Researcher: The target is the biotin carboxyl carrier protein subunit of acetyl-CoA carboxylase from Pseudomonadota, possibly just one domain of it: TSTPLLGADSGVLVALEVAEGERVRAGQRVAILEAMKMEFEVKAPGGGIVRRLAASLGEPLEEGATLLFLEPTEDD

The starting binder is a nanobody: EVQLVESGGGLVQAGGSLRLSCAASGFLSDKIVTYWYRQAPGKEREWVAAITRGGSTAYADSVKGRFTISRDNSKNTVYLQMNSLKPEDTAVYYCNVLEFRPGRPSESYWGQGTQVTVSS

Folding the sequences together gives this model.
Amino acid sequence: TSTPLLGADSGVLVALEVAEGERVRAGQRVAILEAMKMEFEVKAPGGGIVRRLAASLGEPLEEGATLLFLEPTEDD
Amino acid sequence: EVQLVESGGGLVQAGGSLRLSCAASGFLSDKIVTYWYRQAPGKEREWVAAITRGGSTAYADSVKGRFTISRDNSKNTVYLQMNSLKPEDTAVYYCNVLEFRPGRPSESYWGQGTQVTVSS
């Protein structure tokens, strides 16, 4: 089951550094959000496979919007 | 340092209810998302539910309509109300906090888990 990676605030997706199907490791940067003139780097909380991108570059996002879906794996 | 402690697990009959708690200690910013995951023996960890500090929620399809995630900001605690429990819900339940930090990478914190066992 894939986990939605949610944004914690409204803002704009200014970088998306992963593609669907890509394997990511814990701590790998996957996105950058801009909110209130500050940048927030979003790292994968654990290793997994990107199953779906749910937001587009430049898209204004509401608080709690899904950025992507990540299927966790058991590797570190 | 931030610590998360889950509680509220136990043994319950099918059809019953439990309420799990995830209590955070230490400093966390307002820009957090709290997730519940579960892992049954021999299976991969799966996501169950999520809530933002602002109250937006999401649920896995397998628990929609049965589980409710909520938060009490005065206690820095997130709850998972689990109703209509099934044996398939048997697992260790973990909370996870993803903290968004301005000008810094996000940080992830995990609790040690609480066992839920649902008997048939």
């Amino acid at each position: 089951t894939s986990t939605p990676l949610l944004g914690a605030d409204s803002g704009v997706l200014v970088a998306l550094e992963v593609a669907e199907g890509e394997r990511v490791r814990a701590g790998q940067r996957v996105a950058i959000l801009e909110a209130m003139k500050m940048e927030f780097e979003v790292k994968a909380p654990g290793g997994g496979i990107v199953r779906r991108l749910a937001a587009s570059l430049g898209e204004p996002l509401e608080e709690g919007a899904t950025l992507l879906f990540l299927e966790p794996t058991e590797d570190d | 340092e931030v610590q998360l402690v889950e509680s509220g697990g136990g043994l319950v009959q099918a059809g019953g209810s439990l309420r799990l708690s995830c209590a955070a200690s230490g400093f966390l910013s307002d820009k957090i998302v709290t997730y519940w995951y579960r892992q049954a023996p021999g299976k991969e960890r799966e996501w169950v539910a999520a809530i933002t500090r602002g109250g937006s929620t999401a649920y896995a399809d397998s628990v929609k309509g049965r589980f409710t995630i909520s938060r009490d900001n005065s206690k820095n605690t997130v709850y998972l109300q689990m109703n209509s429990l099934k044996p398939e819900d048997t697992a260790v339940y973990y909370c996870n906090v993803l903290e968004f930090r301005p000008g810094r990478p996000s940080e992830s914190y995990w609790g040690q888990g609480t066992q839920v066992t649902v008997s048939s």

How does it sit, numbering each chain sequentially?

Modeller: Every structure here, and every gain, loss or tie, is a computed estimate rather than a measurement. The nanobody's CDR3 runs along a target strand, with Gly103 and Ser106 making backbone hydrogen bonds to the target's Glu39 and Glu41. Its Phe100 lies against the target's Gly7, Ala8, Leu33, Phe40 and Val42. In CDR1, Lys31 forms a salt bridge with target Asp9, and Tyr35 reaches the target's N-terminal strand. CDR2 gathers around target Glu63.

Researcher: With that design as the baseline, what does P102R+G103H+P105R do?

Modeller: It is a poorer predicted binder, with no reliable placement on the target. In the baseline CDR3, Pro102 rests on target Met38 and Phe40, and Pro105 on target Glu41 and Lys43. Replacing both prolines and the glycine may disturb the turn that presents this loop to the strand.

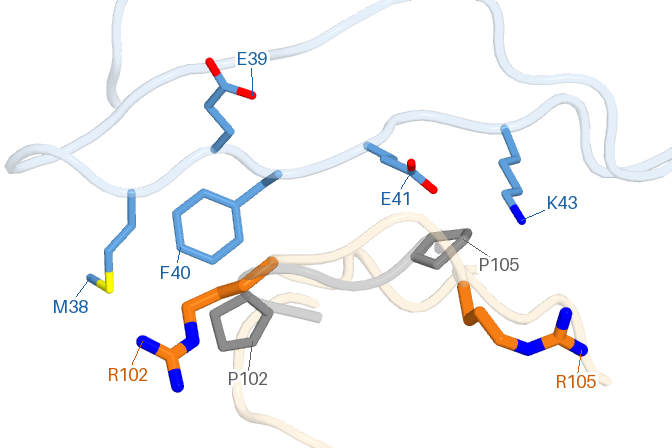
P102R and P105R near target Met38, Phe40, Glu41 and Lys43, with old side chains gray, new ones orange and target residues blue. The close-ups each come from a single predicted structure, whose polar contacts are dashed; only those that persist from model to model count as bonds in the text.

Researcher: And Y35F+S56T?

Modeller: That mutant comes out far behind in the prediction, and its position is uncertain. Binder Tyr35 normally touches target Thr3 and hydrogen-bonds to the backbone of Pro4 and Leu6. Phenylalanine lacks the hydroxyl for that, whereas threonine keeps the one Ser56 offers target Glu63. I suspect the tyrosine swap.

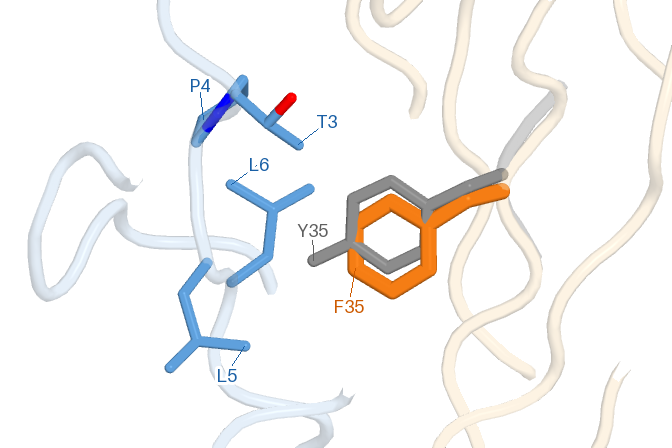
Y35F beside target Thr3, Pro4, Leu5 and Leu6.

Researcher: What about G54K+L98Y+S106K?

Modeller: The calculation strongly disfavors it and settles on no clear arrangement. Binder Gly54 bonds through its backbone to target Glu63, Leu98 only grazes target Leu5 and Lys43, and Ser106 bonds to target Glu41 and Lys43. All three grow larger, so crowding is plausible at any of them.

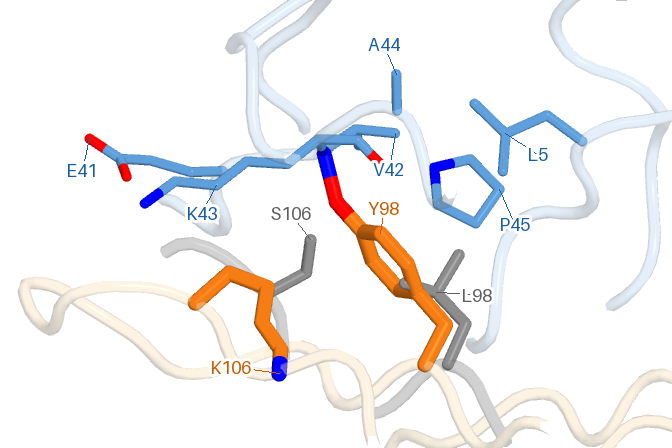
L98Y and S106K near target Leu5, Glu41, Val42 and Lys43.

Researcher: How does K31D+Y35L+S106G fare?

Modeller: It is far inferior by the score, without a dependable binding mode. Aspartate at binder position 31 would face target Asp9 with a like charge where there was a salt bridge. The other swaps remove the hydroxyls of Tyr35 and Ser106, so there are three possible causes.

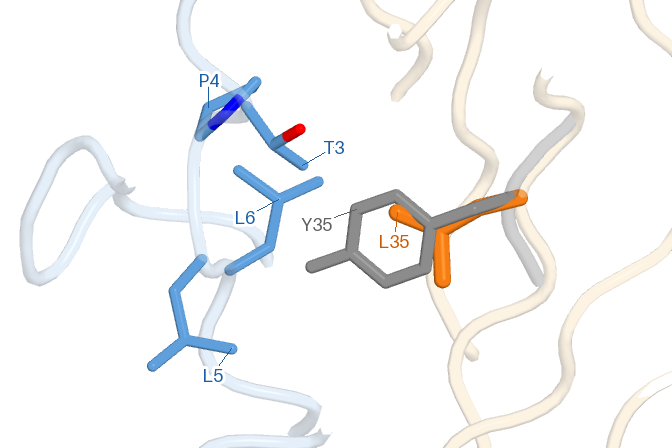
Y35L, laid onto the baseline's pose, beside target Thr3, Pro4, Leu5 and Leu6.

Researcher: Take Y35M+G55S+L98F.

Modeller: The modelled interface deteriorates badly, leaving no trustworthy contacts to inspect. Binder Gly55 and Leu98 hardly meet the target in the baseline, though changing them could affect loop shape. The clearer loss is Tyr35, since methionine cannot reproduce its hydrogen bonding to the target backbone.

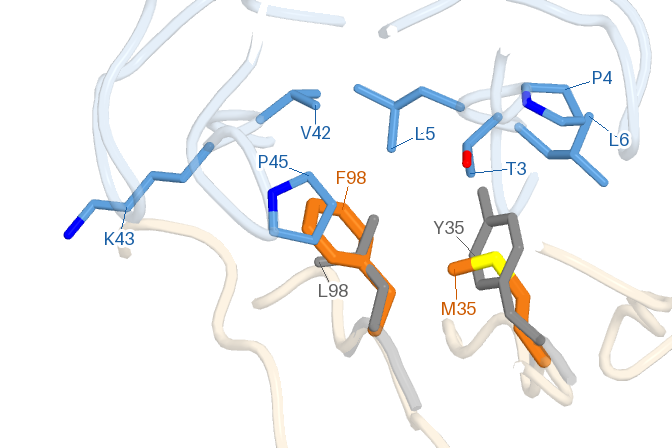
L98F and Y35M near target Thr3, Pro4, Leu5, Leu6 and Lys43.

Researcher: What happens with Y35T+G54H?

Modeller: This is a much poorer predicted binder, with its docking unresolved. Threonine has a hydroxyl, but is probably too short to reach the target backbone as Tyr35 does. Histidine also adds bulk in CDR2, where Gly54 approaches target Glu63.

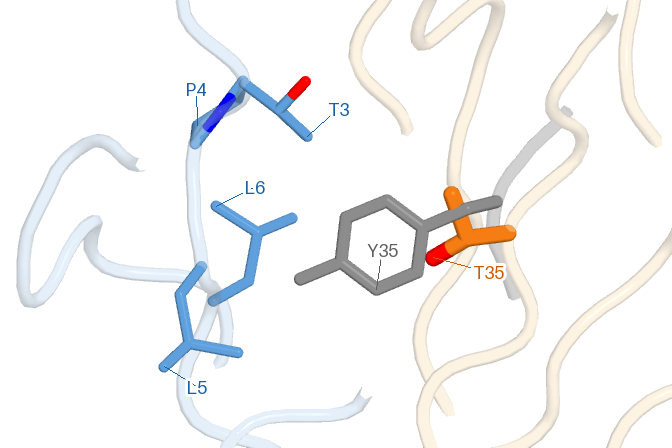
Y35T beside target Thr3, Pro4, Leu5 and Leu6.

Researcher: And S56R+L98E+S106K?

Modeller: It falls far behind in the prediction and cannot be placed with confidence. Binder Arg56 might seem suited to target Glu63, but it is much longer than the serine bonded there. Lys106 would bring positive charge near target Lys43, and Glu98 puts a charge on a hydrophobic position. Their effects can't be separated.

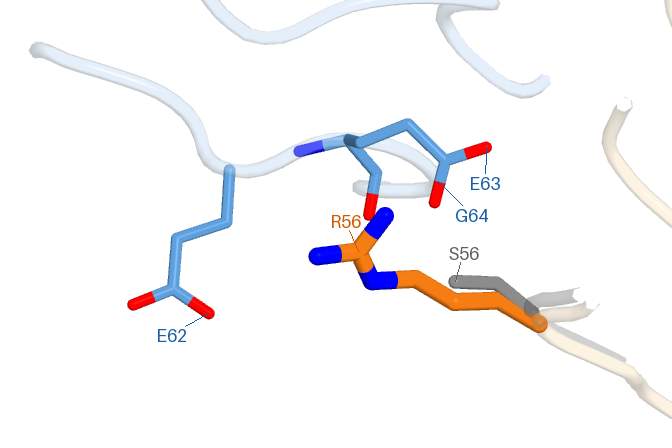
S56R, laid onto the baseline's pose, near target Glu62, Glu63 and Gly64.

Researcher: What of P105I+S106G?

Modeller: The pair is heavily disfavored by the calculation, which finds no convincing fit. Both binder residues lie along target Glu41 to Lys43. A bulky, branched isoleucine followed by a flexible glycine may unsettle the backbone pairing there.

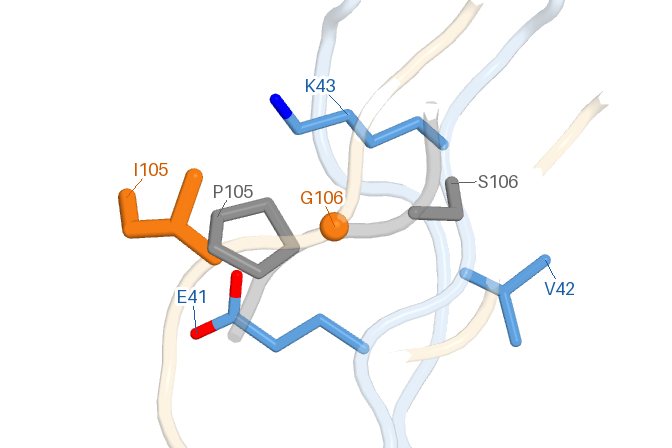
P105I and S106G against target Glu41, Val42 and Lys43.

Researcher: How about G55Y+R104S+S106R?

Modeller: By the score it is greatly inferior, and its orientation is undetermined. Binder Gly55 only brushes target Glu63, as Arg104 does target Glu39 and Glu41. Ser106 is the well-connected one, and arginine may be too large for its place against the strand.

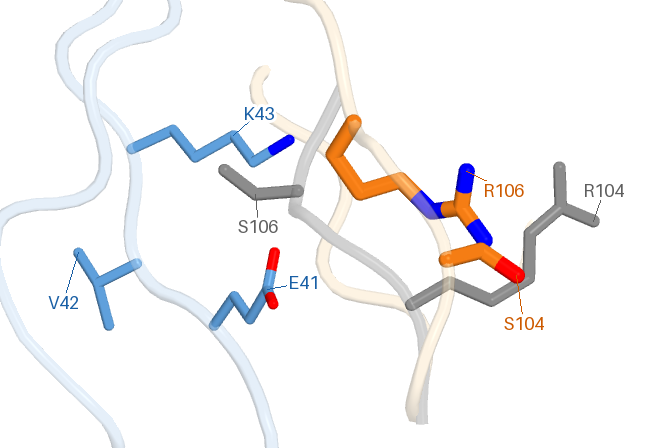
S106R and R104S near target Glu41, Val42 and Lys43.

Researcher: What does P105A+S108D do?

Modeller: The modelled interface improves, making this the new baseline. Binder Ala105 keeps the contact with target Lys43 and gives up Glu41, while neighboring Arg104 gains a backbone hydrogen bond to that glutamate. Asp108 sits against target Pro45 as serine did. Removing the proline ring may let the loop pair better with the strand, though neither swap is tested alone.

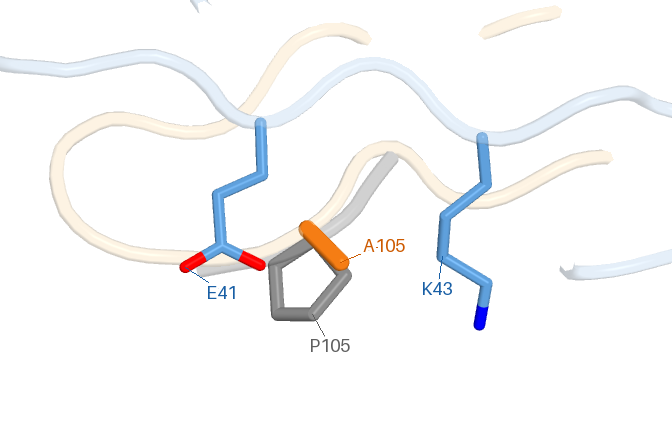
P105A beside target Glu41 and Lys43.

Researcher: From there, P102R+A105R?

Modeller: That comes out well behind in the prediction, a large loss with no credible docking. Binder Arg102 would put a charge against the target's hydrophobic Met38 and Phe40, and Arg105 would sit by the like-charged target Lys43. These arginines fare poorly with or without the earlier G103H.

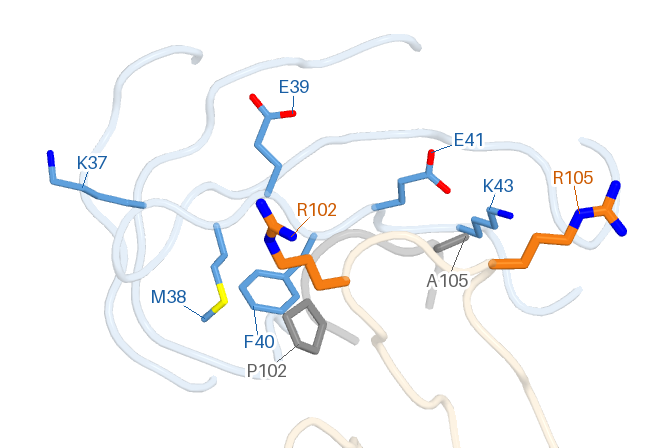
P102R and A105R near target Lys37, Met38, Phe40, Glu41 and Lys43.

Researcher: And F100Y+S106G?

Modeller: It is inferior by the score. Binder Tyr100 gains a hydrogen bond to the backbone of target Leu6 but loses contact with Gly7 and Leu33. Gly106 still bonds to target Lys43, yet positions 104 and 106 both lose their backbone bonds to Glu41, and Ala105 leaves Lys43. One new polar contact apparently cannot offset looser packing and strand pairing.

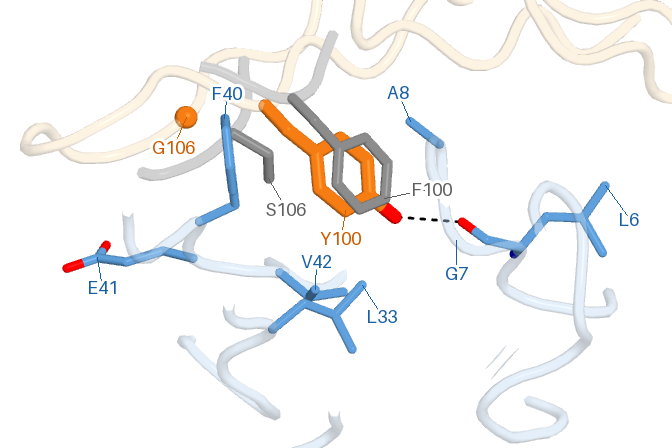
F100Y and S106G among target Leu6, Ala8, Leu33, Phe40, Glu41 and Val42.

Researcher: What about S56T+A58E+R104K?

Modeller: The calculation favors this mutant, and all three swaps enter the baseline. Binder Thr56 keeps the hydrogen bond to target Glu63 and adds contact with Gly64. Glu58 reaches target Leu6, whereas alanine only skimmed Pro4. Lys104 retains the backbone bond to target Glu41. The added CDR2 contact may explain the gain, and threonine's fit here strengthens the suspicion against Y35F earlier.

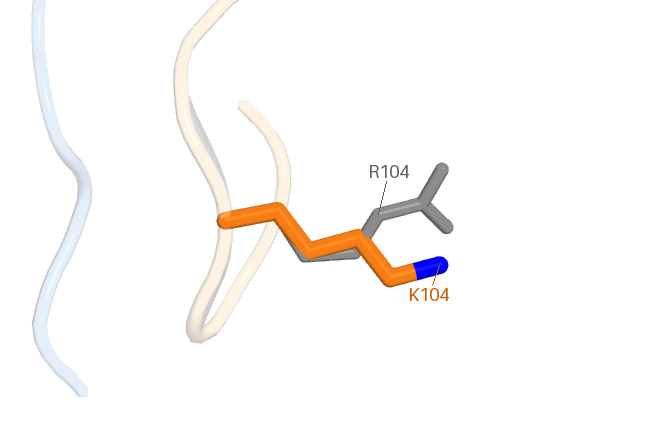
R104K, with no target residue close enough to be drawn.

Researcher: How does T56N+P102Q fare?

Modeller: It comes out behind in the prediction. Binder Asn56 still touches target Gly64 but loses the hydrogen bond to Glu63. Gln102 keeps proline's contacts with target Met38 and Phe40, yet Lys104 loses its backbone bond to target Glu41. Proline may therefore help by shaping the loop.

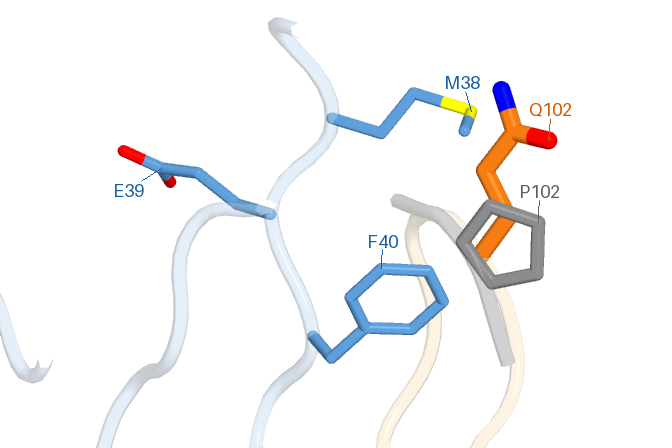
P102Q beside target Met38, Glu39 and Phe40.

Researcher: Take F100W+D108S.

Modeller: This is a better predicted binder and becomes the baseline. Binder Trp100 keeps all of phenylalanine's contacts and extends to target Asp9, so the larger ring seems to cover this mostly hydrophobic patch more fully. Position 108 returns to serine, still against target Pro45. Elsewhere, binder Glu58 gains contact with target Pro4, while Thr56 loses its bond to target Glu63.

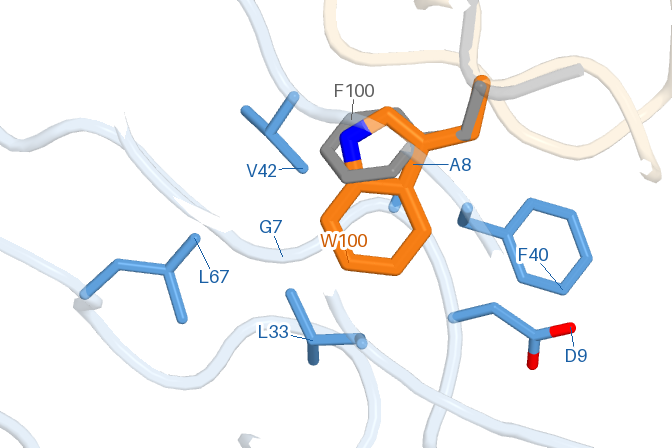
F100W among target Gly7, Ala8, Asp9, Leu33, Phe40, Val42 and Leu67.

Researcher: What happens with G54Y+W100F?

Modeller: The modelled interface deteriorates. Binder Tyr54 trades glycine's backbone bond to target Glu63 for a bond to Asp9, and touches both. Binder Tyr37, Gln39 and Thr56 gain hydrogen bonds too. However, Phe100 and Lys31 lose packing against target Asp9, Thr52 against target Leu6, and Thr56 against target Gly64. Extra hydrogen bonds do not seem to compensate.

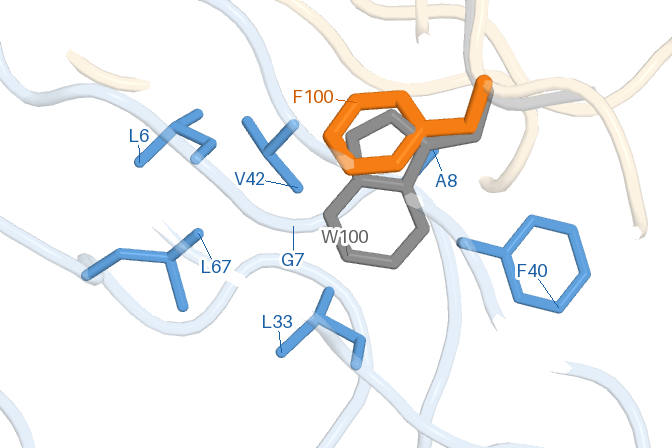
W100F among target Leu6, Gly7, Ala8, Leu33, Phe40 and Val42.

Researcher: And W100F+A105P?

Modeller: Restoring those two starting residues is disfavored by the calculation. Binder Pro105 regains target Glu41 and Thr56 bonds to target Glu63 again, but Phe100 no longer reaches target Asp9 and Glu58 leaves target Pro4. Both mutants that undo the tryptophan lose ground, which supports it without isolating it.

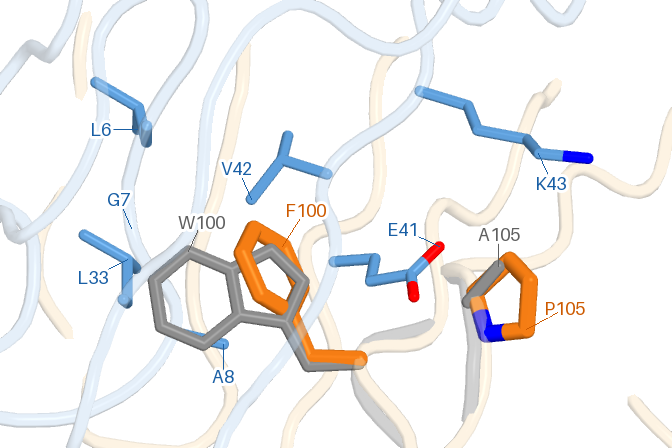
W100F and A105P near target Ala8, Leu33, Glu41, Val42 and Lys43.

Researcher: What of K31V+A105Q?

Modeller: It is a far poorer predicted binder, lacking any well-defined placement. Binder Lys31 lies against target Asp9 and Phe40, and valine cannot replace its salt bridge to the aspartate. Glutamine also adds bulk where Ala105 meets target Lys43. Either could be responsible.

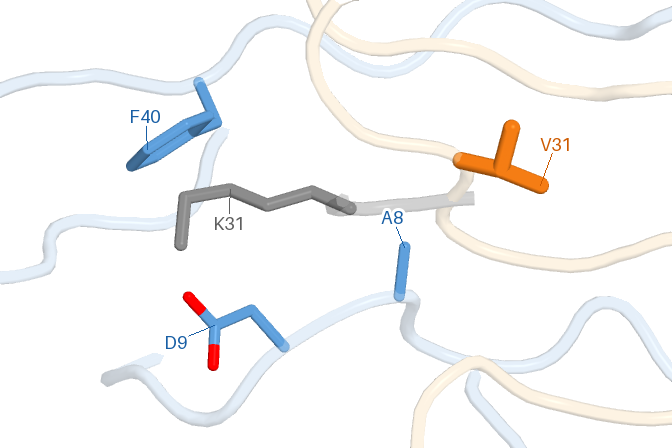
K31V, laid onto the baseline's pose, near target Ala8, Asp9 and Phe40.

Researcher: How about V33I+Y35T?

Modeller: The prediction puts it far behind, with no reliable geometry. Isoleucine could crowd the spot where binder Val33 meets target Leu6 and Ala8. Threonine again removes Tyr35's long reach to the target backbone, the likelier cause given the other mutants at that position.

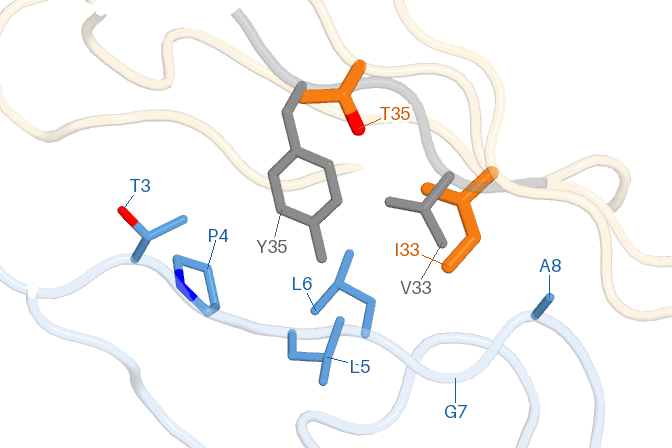
V33I and Y35T along target Thr3 to Ala8.

Researcher: Which design is best overall?

Modeller: The one carrying S56T+A58E+F100W+R104K+P105A: EVQLVESGGGLVQAGGSLRLSCAASGFLSDKIVTYWYRQAPGKEREWVAAITRGGTTEYADSVKGRFTISRDNSKNTVYLQMNSLKPEDTAVYYCNVLEWRPGKASESYWGQGTQVTVSS

It is far superior to the start by the score, although its predicted interface is only moderately confident.

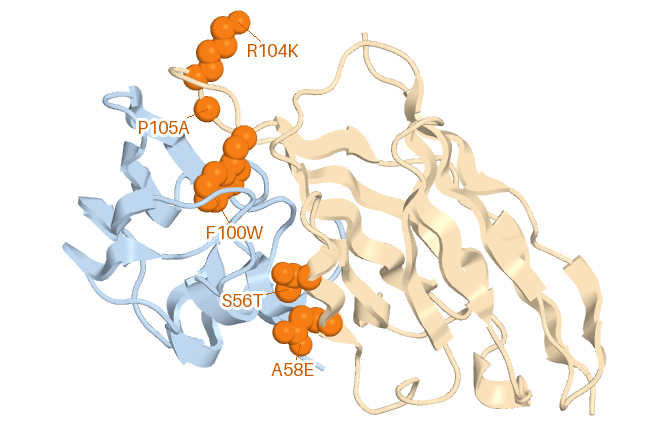
The whole final complex, with the target pale blue, the binder pale orange and side chains that differ from the start as orange spheres.

Researcher: So what does this target want from a binder?

Modeller: The predictions favor a large aromatic at binder position 100, preferably tryptophan, over the target's Ala8, Leu33, Phe40 and Val42. They favor a CDR3 that follows the target strand from Glu39 to Lys43 using compact residues: Pro102, Gly103, Ala105 and Ser106. In CDR1, they favor Lys31 opposite target Asp9, and Tyr35, with the length and hydroxyl to reach the target backbone at Pro4 and Leu6. In CDR2, the favored design has small residues, Thr52, Gly54 and Thr56, around target Glu63 and Gly64, with the longer Glu58 against target Pro4 and Leu6.

They argue against replacing the binder's Lys31, Tyr35 or Ser106, enlarging Gly54, or putting long or bulky side chains at 102 and 105. Every mutant combines several swaps, so these preferences are inferred from recurring patterns, and real binding remains untested.